# Antibody edits at the PhiH1 repressor interface

The target was the PhiH1 repressor: MRLSGSWQSVWDDRILEWMRENEGTGTPKEVHDSGLVRVSRTQVGRRMKKLAENGLLTHVGNGAYVITDEGKAYLDEEYDAEEGVYINGSGPTEPSTSADAETNDV

The starting antibody Fv, numbered sequentially along each chain, was: VH: QVQLVQSGAEVRKPGASVTVSCKTSGYTFTESDIVWVRQAPGQGLEWMGVINLDKGYSYFAQKFKGRVTLTRDTSTSTVFMELSSLRSDDTAIYYCARDLQIKRGGSFTDALDFWGQGTLVTVSS VL: DIVMTQSPLSLPVTPGEAASISCRSSQSLLNDDGLNVLDWYLQKPGQSPQLLIYLASVRYTGVPHRFSGSGSGTEFTLKISRVEAEDVGVYYCMQTYGPGTFGQGTKVEIK

Predicted starting complex, target first:
Amino acid sequence: MRLSGSWQSVWDDRILEWMRENEGTGTPKEVHDSGLVRVSRTQVGRRMKKLAENGLLTHVGNGAYVITDEGKAYLDEEYDAEEGVYINGSGPTEPSTSADAETNDV
Amino acid sequence: QVQLVQSGAEVRKPGASVTVSCKTSGYTFTESDIVWVRQAPGQGLEWMGVINLDKGYSYFAQKFKGRVTLTRDTSTSTVFMELSSLRSDDTAIYYCARDLQIKRGGSFTDALDFWGQGTLVTVSS
Amino acid sequence: DIVMTQSPLSLPVTPGEAASISCRSSQSLLNDDGLNVLDWYLQKPGQSPQLLIYLASVRYTGVPHRFSGSGSGTEFTLKISRVEAEDVGVYYCMQTYGPGTFGQGTKVEIK
């Protein structure tokens, strides 16, 4: 189970998944036009900005975003989006402290 | 005194590759993105792509995906644009420009406030 | 891509007269925070482009007050209240809502 942050919405995972499948890049328009989320382009833009503020995307100018290593790790259950740290046994940051939700440590 | 200084003019044959460098000075290299813009002779400006200099991520206009590579060397404060599989219609002046990203009203705004002098790339058989 | 359309493409002006350049986008440039993400640039003969206006109406540092930008959504205007000889060149709008795109340019010249 992914360790989502309290700041997330239900659409964030779909946005990140689309970004990863789209060579790691995308704009709010591209995400909206994909049909994977059922919210307005404006709402997609708000979510992508929020994802970037929390380190799961990086804004690269002119409304474009790139999924970060942390964003990919979050999708793979290796990063705690609430604490902003990698989960034990998955990366450089230890430990995941406040969201001991189900994670598969390897 | 922000400056962006580009490498000199290049001549290539169709099918070759070219690399244009853009050396920055007068500001902290990683604070801003670098955008590449080209201008064919007698034509308007065409946005090609952007590189984030802190983390090295790039995004390209659809027309250039697969042919353009942007890289940076933080130790020399230099950005490189490589364009491959050159065609005669790639003949243009290539500019690097600093993307001044200012947070205003909760949004990042983009403005190309400093430009390099331009590099003429000529592709001819 | 967001298509930017400028008019006119050529604008001969008499020194001291006003000039007006229109830029229209294929979609709204009004972002989620109510800001119109549109820039204006001037390319003087033989020079690199220079920034004049960003966010549709904010003058960049050092730009003379005779330049003003206005508009919202899909329609934008750059005005030069009193054209001077140094204002000749090609003016471009560029949207920054998405991956940038420029208008075709408006060549301003003294007649």

All structures and binding effects were predicted from computer models, and none was measured.

Round 1. All told, the heavy D99N + light D32E + light P99G variant was predicted to bind far more strongly than the start, and it became the incumbent. The start had no reliable pose. Now heavy N99 in CDR-H3 hydrogen-bonded to target N62, as did the backbone of light G99 in CDR-L3, while light E32 in CDR-L1 lay against target G45 and R46. Glycine offers a backbone NH that proline lacks, which may have helped, although no edit was tested alone.

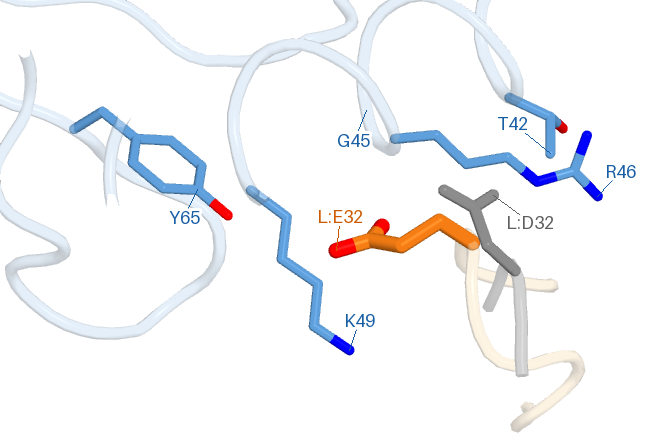
Light D32E near target G45, R46 and K49, with the old side chain gray, the new one orange and target residues blue. Dashes in these pictures mark polar contacts in a single prediction; the text counts only contacts that most of the models share.

Round 2. Due to heavy Y57N + light D33S + light G98I, the modelled interaction was severely undermined, and no dependable pose remained. In the incumbent, heavy Y57 in CDR-H2 covered target T58 and V66, light D33 formed a salt bridge with target K49, and light G98 grazed target T27 and N62. Losing the ring, losing the charge or crowding CDR-L3 could each have contributed.

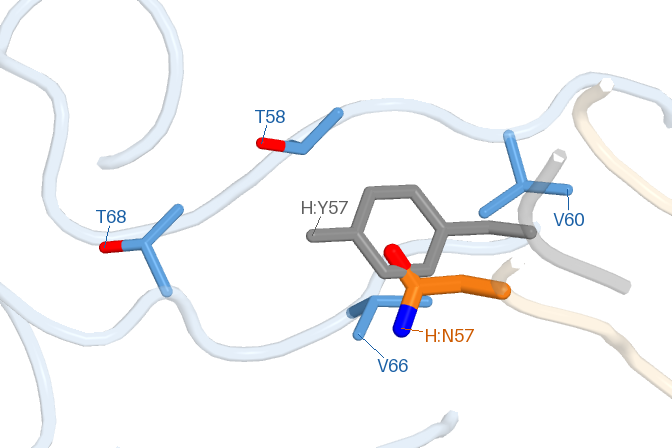
Heavy Y57N beside target T58, V60 and V66.

Round 3. Introducing heavy N52T + heavy Y57R + heavy Y59F + heavy D110W gave much looser predicted binding. Heavy T52 still met target V60, but heavy R57 kept only target V66 of its two partners. Heavy F59, lacking a hydroxyl, lost the hydrogen bond to target E30. Heavy W110 lost the aspartate's bond to the target N62 backbone, and framework heavy W47 left that residue too. Broader packing by the new aromatic rings apparently did not repay these losses.

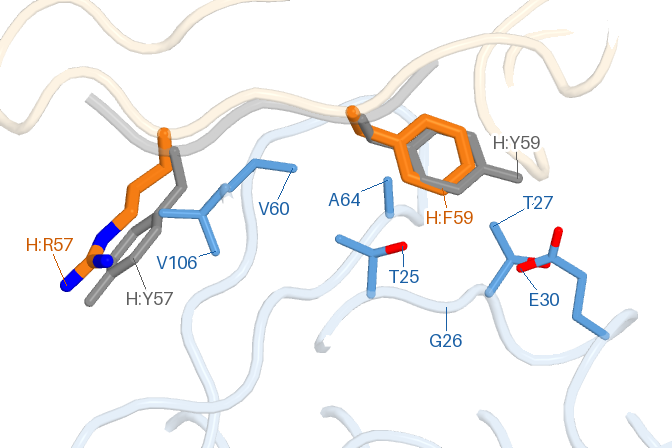
Heavy Y59F and heavy Y57R with target T27, E30, V60 and A64.

Round 4. Heavy V50I + heavy S58T + light G99S was a probable impairment, by the model's estimate. Heavy I50 extended its packing from target V60 to G61, and heavy T58 remained marginal. Light S99 lost glycine's backbone bonds to target N62, and light T96 also lost contact there. Light G98 picked up a backbone bond to that asparagine and heavy Q101 bonded to target H59, but the rearranged CDR-L3 seemed a poorer fit.

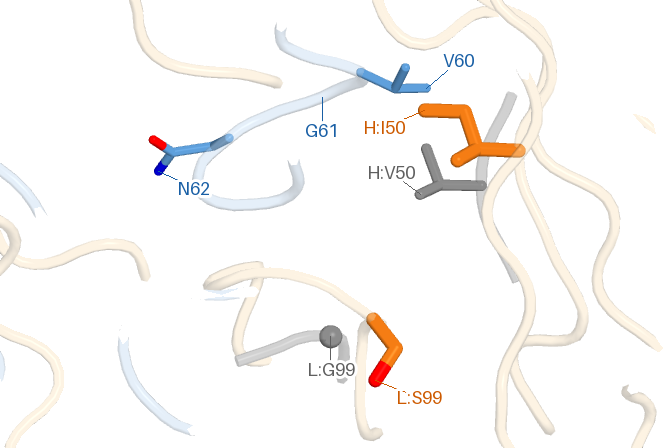
Heavy V50I and light G99S near target V60, G61 and N62.

Round 5. Given heavy K55T + heavy Y57H + light E32S + light G100E, the variant was expected to fall far short of the incumbent, and it could not be placed with confidence. Heavy K55 and light G100 had only brushed target T58 and N62, respectively, whereas heavy Y57 and light E32 had packed against the target. Shortening light E32, or adding a charged side chain near target N62, might have unsettled the complex.

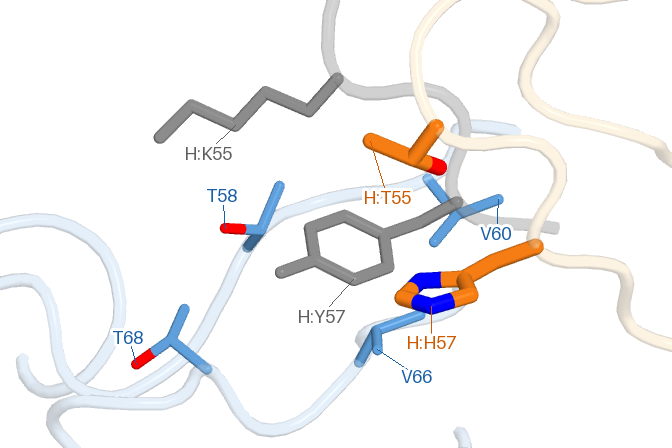
Heavy Y57H and heavy K55T near target T58, V60 and V66.

Round 6. All told, the heavy Y57H + light G98A variant bound more strongly in the model and became the incumbent. Histidine preserved a flat ring against target T58 and V66, so it was unlikely to explain the preceding collapse by itself. Light A98 turned a glancing contact into packing against target T27 and K29, suggesting room for a methyl group. The heavy G106 backbone gained a bond to target K49, while light Q27 lost its packing with target R41.

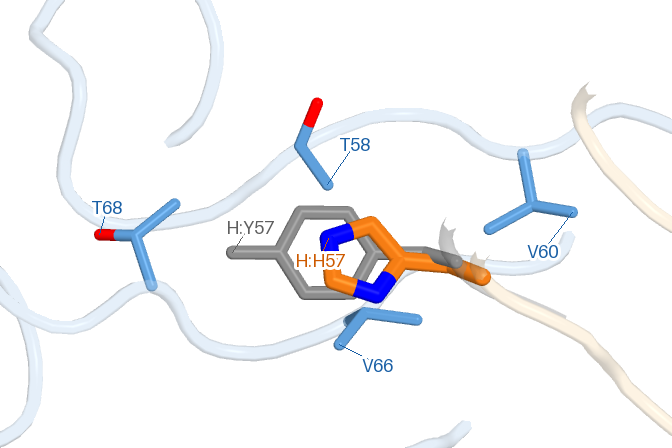
Heavy Y57H against target T58 and V66.

Round 7. Due to heavy N52I + heavy Y59T + light G100S, the predicted interaction was greatly weakened, leaving no credible pose. Heavy N52 had rested on target V60, and heavy Y59 had spanned target T27, E30 and A64 while hydrogen-bonding to the glutamate. Threonine was probably too short for that role, though the other two edits may have shared the cost.

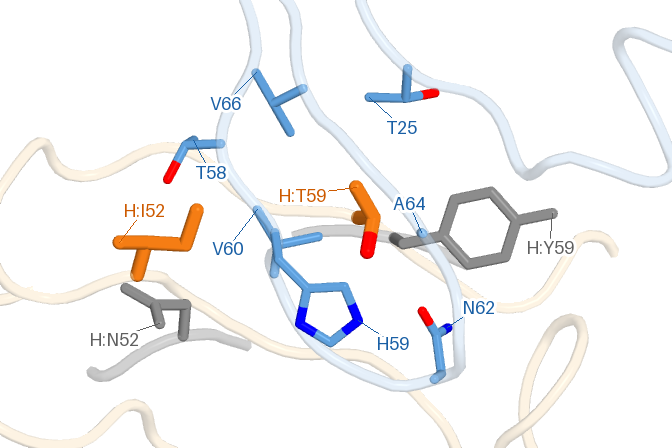
Heavy Y59T and heavy N52I near target T58, V60 and A64.

Round 8. With heavy V50F + light Y97F + light A98G introduced, the model showed much looser binding. Light F97 still packed against target R41 but lacked the hydroxyl to hydrogen-bond with it, and light G98 surrendered alanine's packing on target T27 and K29. Heavy F50 made fuller contact with target V60, G61, N62 and A64, and light E32 reached target K49 and Y65. These gains did not appear to offset the CDR-L3 losses.

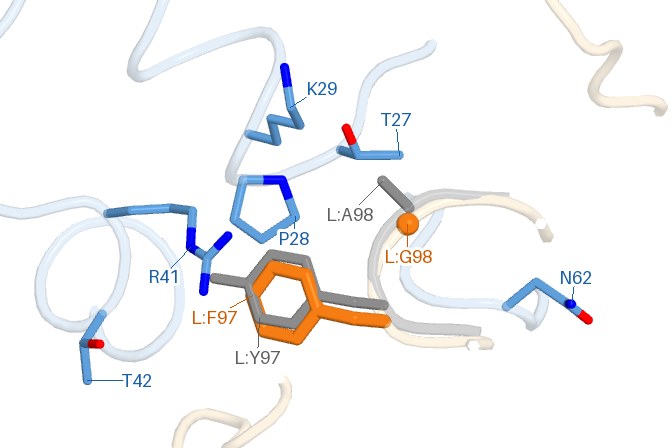
Light Y97F and light A98G with target T27, K29 and R41.

Round 9. Heavy S58G + heavy N99I + heavy G106D + light Y97N was a probable impairment, and a large one as computed. Light N97 scarcely reached target R41, which the tyrosine had both covered and bonded. Heavy I99 exchanged a hydrogen bond to target N62 for packing on G61. Light G99 also lost a bond to target N62, although heavy W47 gained one. Heavy G58 stayed peripheral, and heavy D106 retained the backbone bond to target K49. Weaker holds on the arginine and asparagine offered a plausible explanation.

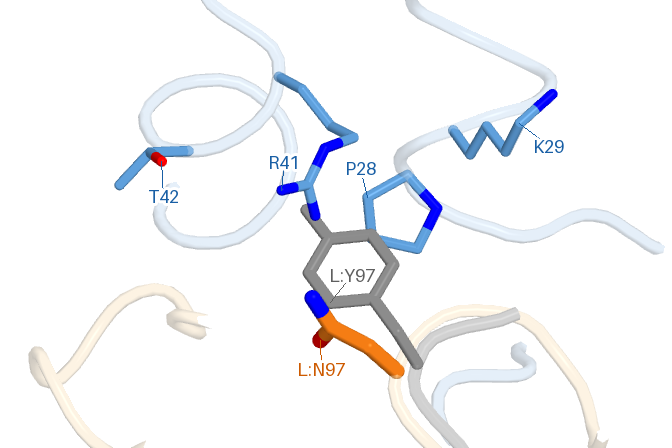
Light Y97N beside target K29 and R41.

Round 10. Given light E32Y + light G99Q, the variant was expected to bind far less well than the incumbent. Light Y32 kept its packing on target G45 and R46, reached K49, and added hydrogen bonds involving R46 and Y65. Light Q99 retained the backbone bonds to target N62, while heavy Y59 shifted its packing from target E30 to T25. These contacts did not explain so large a decline, though removing a negative charge beside basic target residues may have mattered.

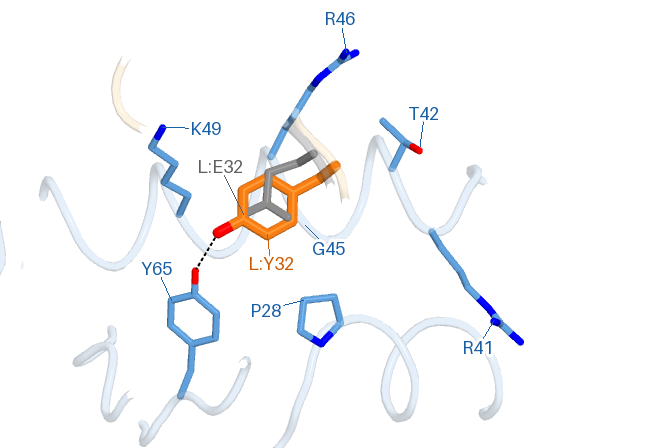
Light E32Y among target G45, R46, K49 and Y65.

Round 11. All told, the heavy F108Y + light L29V + light L30V + light T96S variant was predicted to bind more strongly, and it became the incumbent. Heavy Y108 lost a faint contact with target H59, both new valines skimmed target R41, and light S96 stayed at the edge of target N62 and G63. Heavy G106 lost its bond to target K49, and light A98 left target T27. The contacts did not account for the gain; the smaller light-chain side chains may have let the loops settle better.

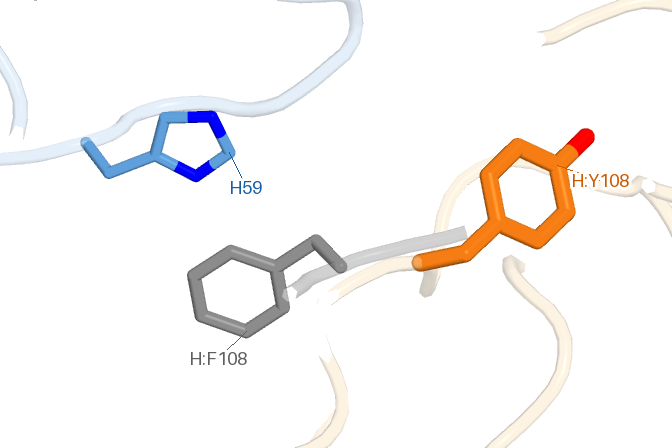
Heavy F108Y near target H59.

Round 12. Under heavy E31D + heavy S58T + heavy A111I, the modelled interaction was essentially undisturbed, and the incumbent stayed. Heavy positions 31 and 111 had no lasting target contact before or after, and heavy T58 grazed target T25 and V60 as serine had. These sites seemed too peripheral to matter much.

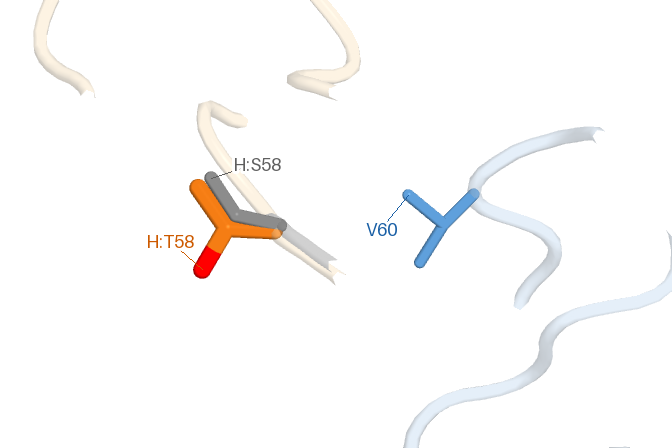
Heavy S58T near target V60.

Round 13. Introducing heavy S58T + heavy Q101R left predicted binding about steady, so neither edit was kept. Heavy T58 remained marginal. The long arginine reached the target V60 backbone with a hydrogen bond, where glutamine had made no stable contact. Heavy G106 regained its bond to target K49, but heavy D110 stopped packing on target N62, and these changes may have cancelled out.

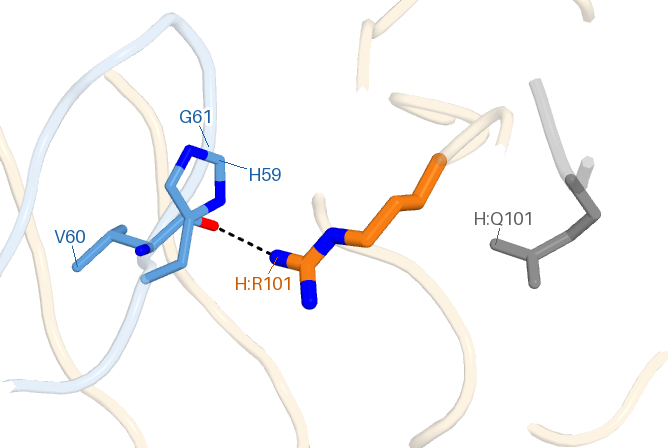
Heavy Q101R near target H59, V60 and G61, with the old binder laid onto the new pose.

Round 14. Heavy D110M + light S28N + light Y97F + light G100I was a probable severe impairment, with no trustworthy pose in the model. Heavy D110 had bonded to the target N62 backbone, light G100 had lain close to that residue, and light S28 and Y97 had both bonded to target R41. Methionine and phenylalanine could not reproduce the side-chain bonds, so both anchors may have weakened together.

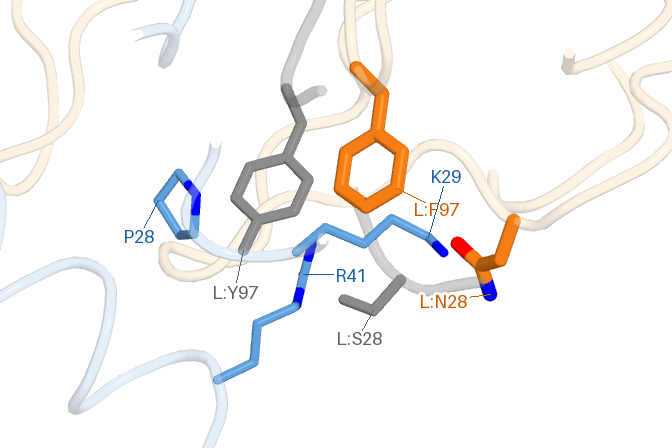
Light Y97F and light S28N around target R41.

Round 15. Given heavy N52D + heavy Y59F + light E32T + light S96T, the variant was expected to trail the incumbent by a wide margin. Heavy D52 still packed on target V60, light T32 still met target G45 and R46, and light T96 remained marginal. Heavy F59 kept target T27 and A64 but lost both packing and hydrogen bonding with E30. That was the clearest loss, although the two changes in charge may also have hurt.

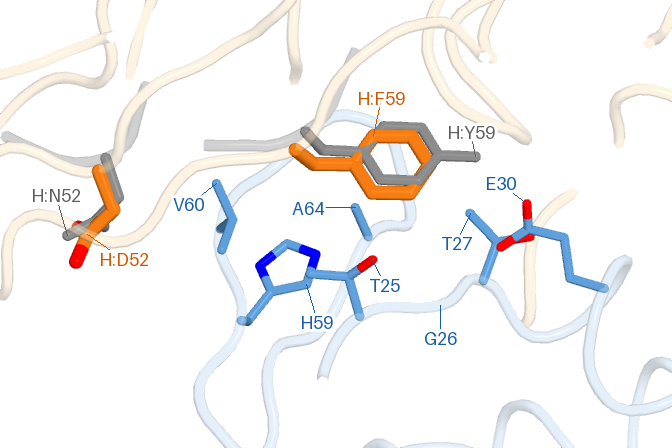
Heavy Y59F and heavy N52D with target T27, E30, V60 and A64.

The best design came from round 11 and combined the edits of rounds 1, 6 and 11. It had a confident pose and was predicted to bind far better than the start: VH: QVQLVQSGAEVRKPGASVTVSCKTSGYTFTESDIVWVRQAPGQGLEWMGVINLDKGHSYFAQKFKGRVTLTRDTSTSTVFMELSSLRSDDTAIYYCARNLQIKRGGSYTDALDFWGQGTLVTVSS VL: DIVMTQSPLSLPVTPGEAASISCRSSQSVVNEDGLNVLDWYLQKPGQSPQLLIYLASVRYTGVPHRFSGSGSGTEFTLKISRVEAEDVGVYYCMQSYAGGTFGQGTKVEIK

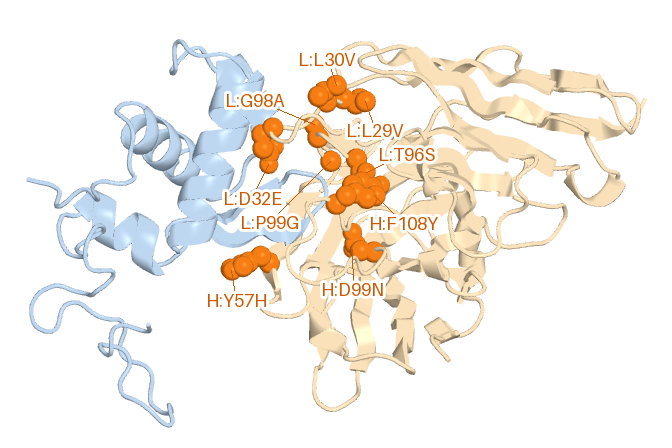
The final complex, with the target pale blue, the binder pale orange and side chains differing from the start as orange spheres.

Because edits always came in groups, the preferences of single positions remained inferences. The predictions favored holding target N62 with the backbone of light G99, an aspartate at heavy 110 and packing from heavy W47. They favored tyrosines, supplying both ring and hydroxyl, at light 97 for target R41 and at heavy 59 for target E30, with light Q27 and S28 also bonding to the arginine. Acidic light E32 and D33 suited the helix bearing target R46 and K49. A ring at heavy 57 suited target T58 and V66, asparagine at heavy 52 met target V60, and a small alanine at light 98 fitted against target K29.

The predictions disfavored variants that replaced either tyrosine, removed those acidic groups, enlarged heavy V50 or gave a side chain to light G99 or G100. Extra contacts from bulkier residues did not reliably improve predicted binding, and the favored designs kept the polar anchors intact.